# Redesigning a minibinder for an SRPBCC domain protein

The target was an SRPBCC domain-containing protein from Pseudomonadota, and the sequence used may cover just one domain. The binding site spanned several strands, their neighboring loops and a short stretch of helix, mixing aliphatic and aromatic side chains with a few charged ones.

Target sequence: MSDKPTCTVNVSRQFNMSANTIFDAWLDPKKAGKFLFVTPTGVMKKVEIDARVGGQFCIVESRNGEDAIHIGEYLEIIRPSRLRFSFGGNPFPATYVTISIRSSQTGCELNLIHDGVWMEYRESVTQGWSGILDHLAQLDIG

The starting binder, with 63 residues and three helices: ETPQELARRSLRRVIRRARRRLRRRGRRRRYSEEDIEEVMHEVFELFHTPPEGLEDEVEEELA

In the starting model, the binder's first helix lay against target Cys58, Ile69 and Ile71 and made salt bridges to Glu66. Its second helix and the following loop also reached target Phe87, Phe92, Trp118 and Tyr121. All structures and binding outcomes described here were computed, and none was measured. Each mutant was built from, and compared with, the best design so far, called the parent.

1. Pro50Met replaced a proline in the binder's loop that rested on target Thr95 and Trp118. The mutant ranked about level with the parent, which was kept. Methionine retained target Trp118 and traded Thr95 for Tyr121, while binder Pro51 took over from Leu54 against target Phe92. One set of nonpolar contacts seems to have been swapped for another of similar worth.

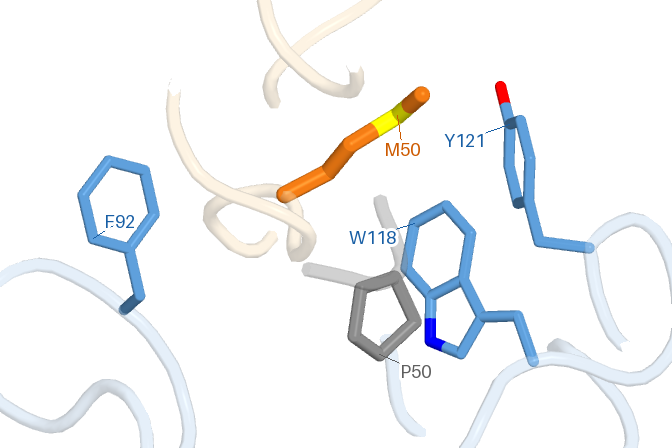
Pro50Met near target Phe92, Trp118 and Tyr121, with the old binder overlaid on the new pose, the old side chain gray, the new one orange and target residues blue. Dashes in these pictures mark polar contacts in a single prediction; some don't hold up in repeat predictions, and the text doesn't count them.

2. Leu6Val + Leu11Ile changed two leucines in the binder's first helix, which touched target Ile69 and Phe92, respectively. This pair ranked lower, and the binder could no longer be placed with confidence. Both replacements branch close to the backbone, which may have cost reach or helix stability.

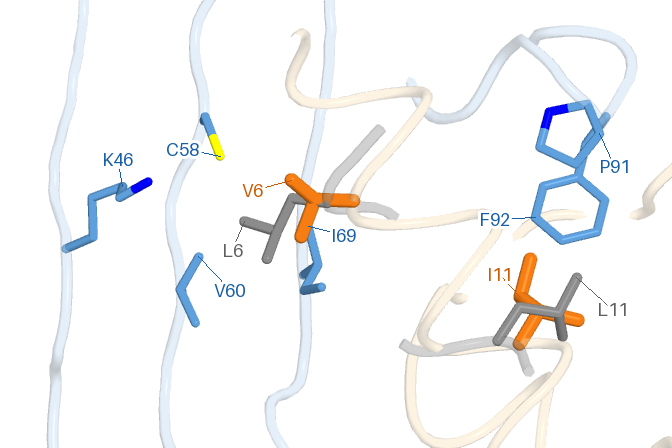
Leu6Val + Leu11Ile, with target residues including Val60, Ile69, Pro91 and Phe92.

3. Met40Val shortened a side chain in the binder's second helix that leaned on target Trp118. The ranking hardly moved, and the parent stayed. Valine still reached the tryptophan, suggesting that a smaller nonpolar group could do the job. New contacts from binder Val43 to target Phe92 and from binder Glu55 to target Lys4 brought no net gain.

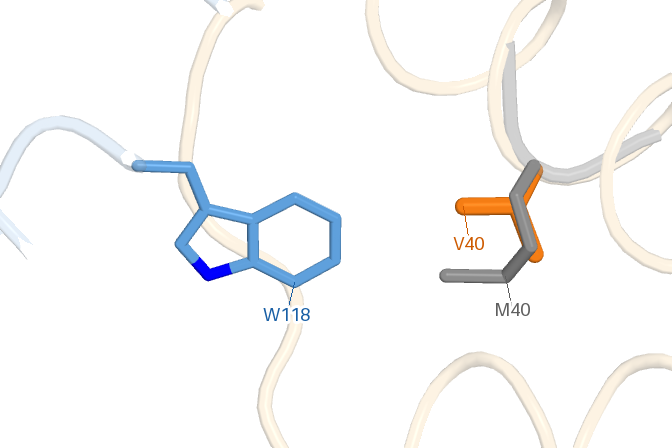
Met40Val beside target Trp118.

4. His48Gly + Glu52Asp altered a binder loop histidine that lay on target Phe87 and a third-helix glutamate that touched target Pro93. The calculation strongly favored this mutant, and it became the parent. Gly48 only grazed target His70 and Phe87, but Asp52 hydrogen-bonded to the backbone and side chain of target Ser2 and nestled against Pro93 and Trp118. Elsewhere, binder Gln4 gained a hydrogen bond to target Gln56, Phe44 reached target Ser124, and Glu55 formed a salt bridge with target Lys4. The shorter acid may have positioned its carboxylate better, and glycine may have relaxed the loop, but neither was tested alone.

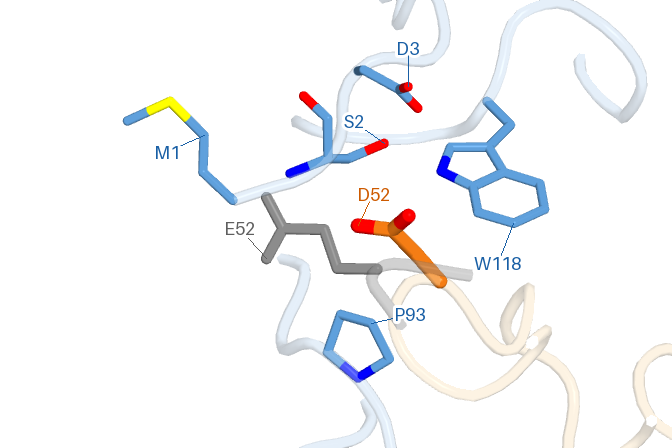
Glu52Asp, with target Met1, Ser2, Asp3, Pro93 and Trp118.

5. Pro50Ala + Pro51Ser removed two adjacent prolines from the binder's loop, the first now against target Trp118 and Tyr121, the second against target Phe92. The mutant ranked higher, and both mutations were carried forward. Ala50 kept both aromatic partners, and Ser51 hydrogen-bonded to the backbone of target Pro93, which proline could not do. Binder Leu46, Thr49 and Glu55 gained packing on target Ile69, Phe87 and Trp118, respectively, although some contacts with target Arg63 and Glu66 were lost. A less constrained loop with a new hydrogen bond donor plausibly fitted the surface better.

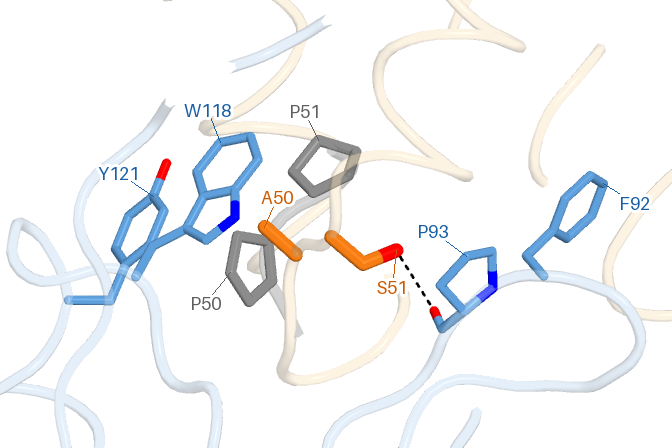
Pro50Ala + Pro51Ser, with target Phe92, Pro93, Trp118 and Tyr121.

6. Gln4His + Phe44Trp changed the binder's first-helix partner for target Gln56 and a second-helix ring seated on target Tyr121, Ser124 and Val125. The result ranked worse than the parent. His4 touched target Asn90 but lacked the hydrogen bond, Trp44 missed target Val125, and binder Pro3 lost target Ile71. Either the missing bond or an awkward fit of the larger ring could have been responsible.

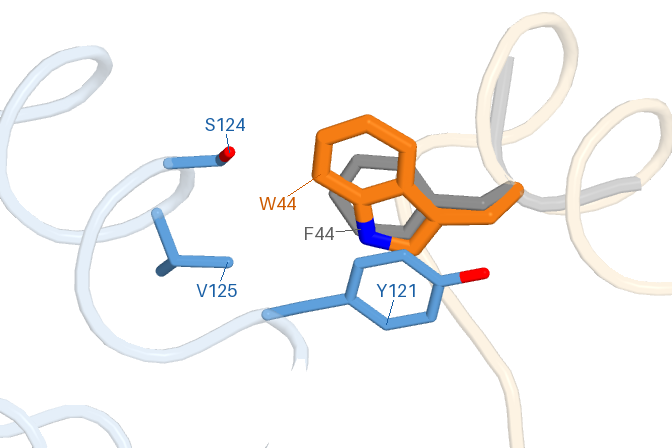
Phe44Trp, with target Tyr121, Ser124 and Val125.

7. Leu54Thr replaced a leucine in the binder's third helix that had no consistent target contact in this parent. It ranked far lower and yielded no reliable pose. Interface contacts did not explain this. Leucine may have supported the binder's own fold, a role that small, polar threonine, with its weaker helical tendency, would fill poorly.

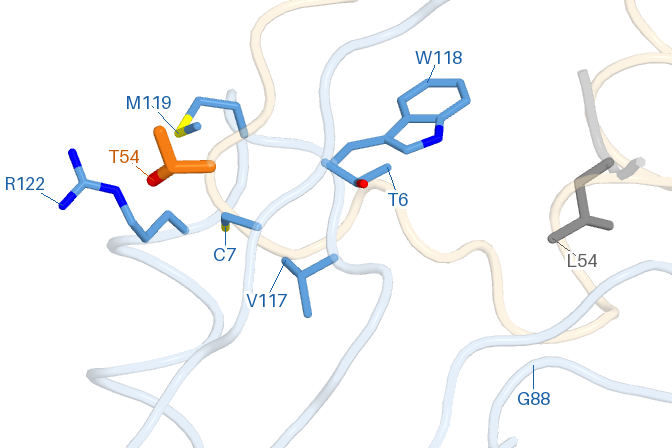
Leu54Thr overlaid on the parent's pose, with target residues including Val117, Trp118 and Met119.

8. Arg13Phe + Leu46His changed a first-helix arginine that brushed target Glu66 and a second-helix leucine that met target Ile69 through both side-chain packing and a backbone-to-backbone hydrogen bond. The calculation strongly disfavored the pair. Phe13 found no steady partner. His46 kept the backbone bond and added one to the backbone of target Asp67, but lost the packing. A polar ring may have suited this spot poorly, or removing a positive charge near target Glu66 may have hurt.

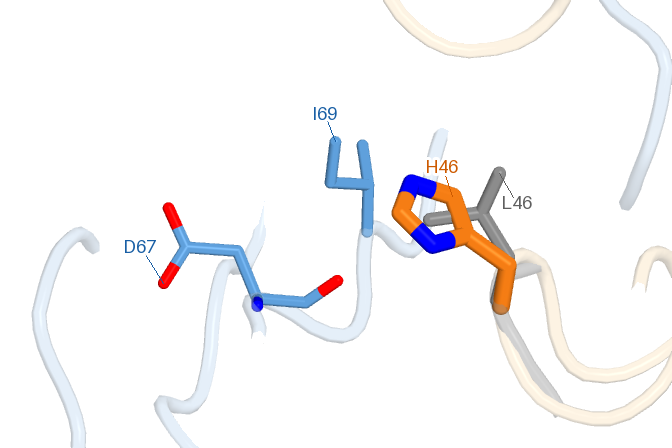
Leu46His, with target Asp67 and Ile69.

9. Leu46Thr + Thr49Val changed the same leucine on target Ile69, along with a binder loop threonine on target Phe87. This mutant ranked about the same and was not adopted. Thr46 kept only the backbone bond, while Val49 spread across target Phe87, Gly88 and Thr95. Valine's extra packing may have offset a loss at position 46, or threonine may simply have been tolerated there.

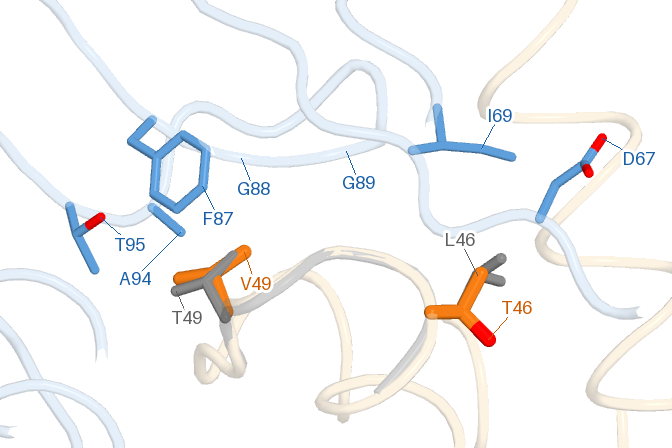
Leu46Thr + Thr49Val, with target residues including Ile69, Phe87, Gly88 and Thr95.

10. Met40Leu + Leu46Gly altered the second helix where it touched target Trp118 and Ile69. The mutant ranked much worse. Leu40 still met the tryptophan and Gly46 retained the backbone bond, but its packing on target Ile69 was gone, and binder Phe44 lost target Ser124. Since the threonine mutant had shed the same Ile69 packing without a net penalty, glycine's tendency to loosen helices is a plausible further cause, though Leu40 cannot be cleared.

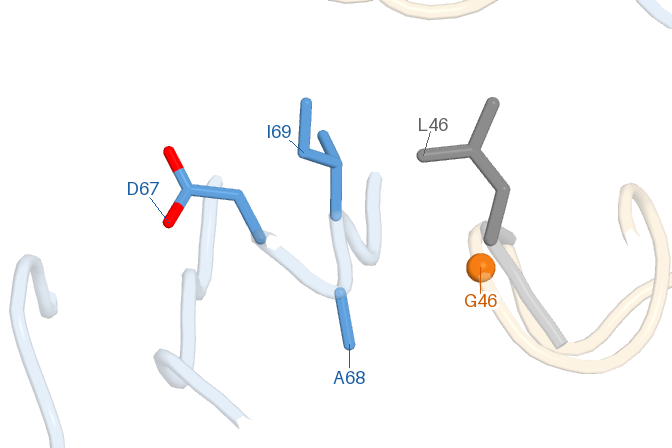
Leu46Gly, with target Asp67, Ala68 and Ile69.

11. Arg17Glu + Phe47Asn reversed a first-helix charge that paired with target Glu66 and replaced a second-helix ring lying on target Ile69. It ranked far below the parent, with no dependable placement on the target. Putting an acid near an acid and a small amide beside isoleucine could each have been costly.

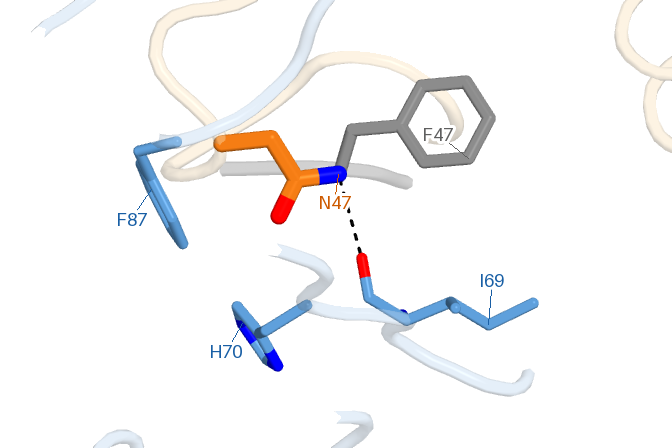
Phe47Asn, with target Ile69, His70 and Phe87.

12. Ser51Met replaced the binder loop serine that hydrogen-bonded to the backbone of target Pro93. This single mutation was heavily disfavored by the calculation. Methionine lay against target Pro93 and Thr95 without that bond, and the binder shifted, losing the packing of Leu46 on target Ile69 and Glu55 on target Trp118. The position apparently suited a compact residue, such as serine or the original proline, and a long side chain may have displaced the loop.

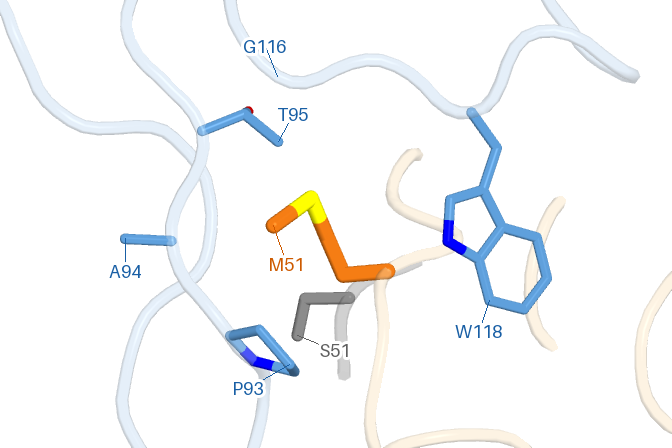
Ser51Met, with target Pro93, Ala94, Thr95, Gly116 and Trp118.

13. Leu46Met + Asp56Leu changed the binder leucine on target Ile69 and a third-helix aspartate that touched target Met1. The pair ranked much lower, and its pose was too uncertain to interpret. Flexible methionine may have been a poor substitute for leucine, or the lost charge may have mattered, but the two effects could not be separated.

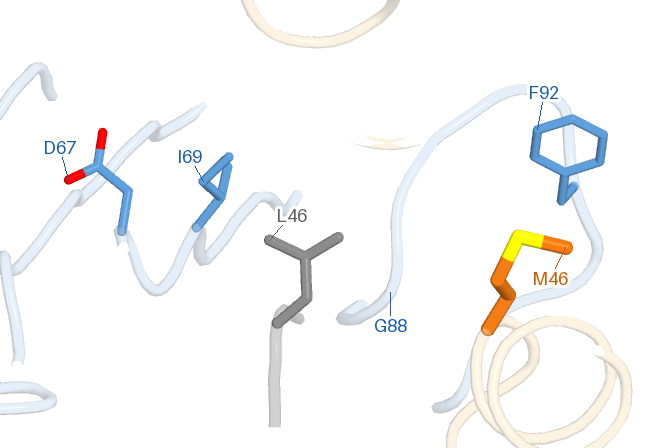
Leu46Met overlaid on the parent's pose, with target Asp67, Ile69, Gly88 and Phe92.

14. Gln4Tyr + Thr49Leu enlarged the binder glutamine bonded to target Gln56 and the loop threonine resting on target Phe87. The calculation disfavored this mutant. Tyr4 kept the hydrogen bond and packed against target Gln56, Ile71, Gly89 and Asn90, and Leu49 stayed on target Phe87. However, the side chain of binder Leu46 moved from target Ile69 to Glu66. The added bulk may have disturbed the wider fit despite the extra local contacts.

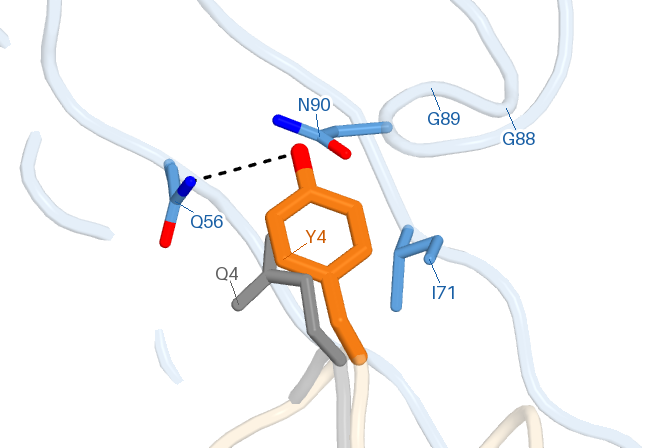
Gln4Tyr, with target Gln56, Ile71, Gly88, Gly89 and Asn90.

15. Phe44Ser + Ala50Leu removed the binder ring covering target Tyr121, Ser124 and Val125 and enlarged the loop alanine beside target Trp118 and Tyr121. It ranked far worse, and no trustworthy pose emerged. Loss of the ring seems the likelier cause, since position 50 had tolerated methionine in an earlier parent, but leucine may also have crowded the loop.

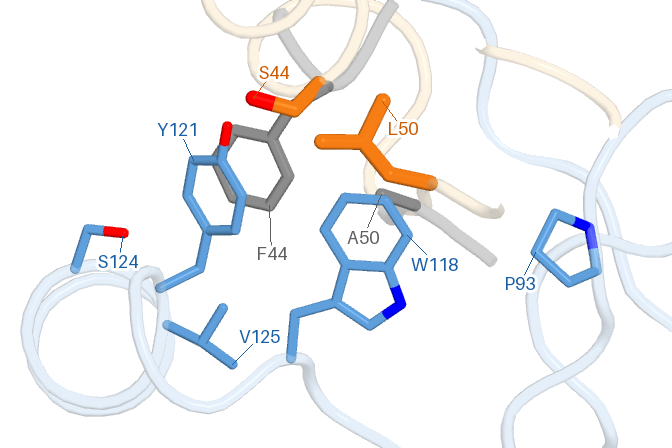
Phe44Ser + Ala50Leu, with target Pro93, Trp118, Tyr121, Ser124 and Val125.

16. Gly53Leu + Asp56Tyr changed two residues in the binder's third helix, one skimming target Pro93 and the other touching target Met1. The ranking was essentially unchanged, so the parent remained. Leu53 settled against target Pro93, while Tyr56 made no lasting contact. A small gain and loss may have canceled, or both positions may have been peripheral.

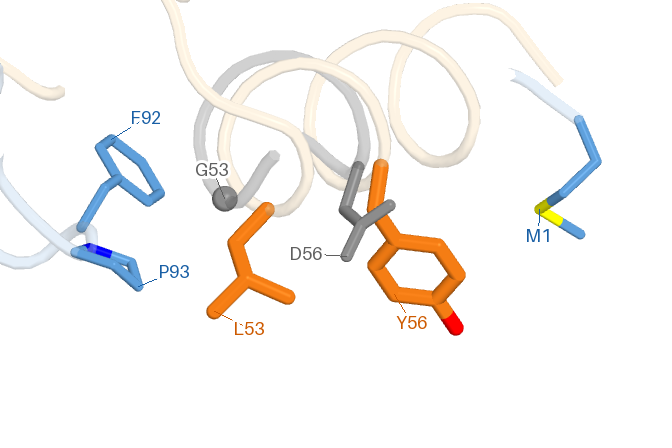
Gly53Leu + Asp56Tyr, with target Met1, Phe92 and Pro93.

17. Glu45Gln + Glu57Pro replaced a second-helix glutamate in light contact with target Arg63 and Ala68 and a third-helix glutamate against target Phe92. The mutant ranked far lower, and the calculation could not settle on a pose. Proline lacks the backbone hydrogen that a helix uses for bonding and may have disrupted the third helix, although an effect of Gln45 was not excluded.

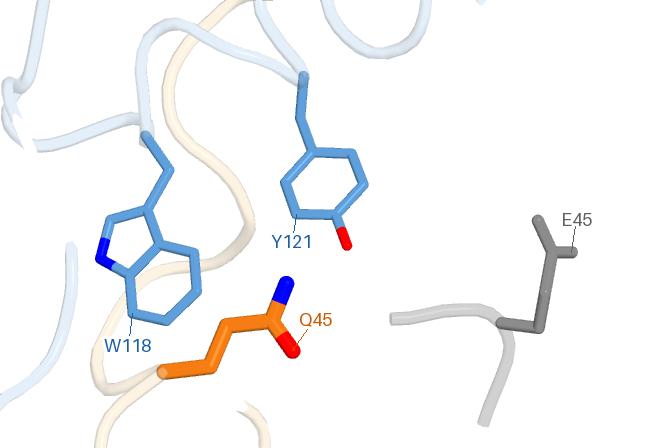
Glu45Gln overlaid on the parent's pose, with target Trp118 and Tyr121.

18. Ala50Val added two methyl groups to the binder loop residue facing target Trp118 and Tyr121. It ranked better than the parent and was kept. Valine touched the same two rings, and binder Asp52 gained a hydrogen bond to target Trp118. A compact, branched side chain probably filled the space more snugly than alanine, whereas the longer methionine had offered no advantage over proline in the starting loop.

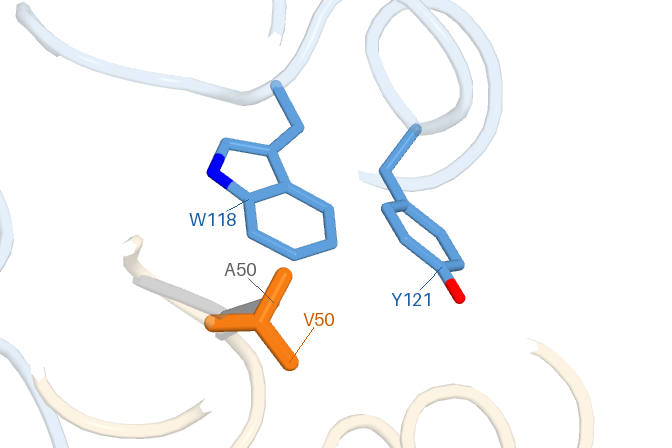
Ala50Val, with target Trp118 and Tyr121.

Mutant 18 was the best design overall. It carried His48Gly + Pro50Val + Pro51Ser + Glu52Asp relative to the start, ranked far higher than that design and had a confidently predicted interface.

Final sequence: ETPQELARRSLRRVIRRARRRLRRRGRRRRYSEEDIEEVMHEVFELFGTVSDGLEDEVEEELA

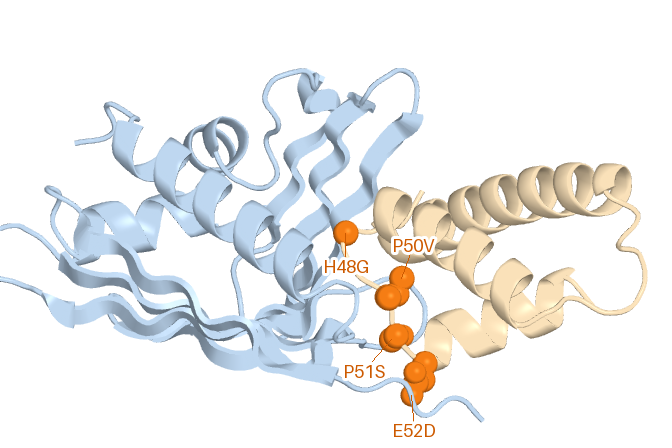
The whole final complex, with the target pale blue, the binder pale orange and side chains that differ from the start as orange spheres.

For this target, the predictions favor a binder that covers the patch around target Trp118 and Tyr121 with nonpolar side chains: methionine or valine at binder position 40, phenylalanine at 44 and valine at 50. At a second patch, binder Leu6, Leu46 and Phe47 gathered around target Ile69, with Leu46 also supplying a backbone hydrogen bond. Polar contacts framed these patches in the final model. Binder Arg13 and Arg17 paired with target Glu66, Glu37 with target Lys4, Gln4 with target Gln56, and His41 with target Glu120 and Tyr121.

Every gain in predicted binding came from binder positions 48 to 52, where the calculation favors compact residues: Gly48 together with Asp52, valine at 50, and a serine at 51 that can bond to the target's backbone. The clearest things to avoid are a long side chain such as methionine at 51 and threonine in place of Leu54, even though that leucine had no steady target contact. With less certainty, because the mutations came in pairs, the predictions also argue against losing the rings at 44 and 47, reversing the charge at 17, putting glycine, histidine or methionine at 46, and placing proline within the third helix.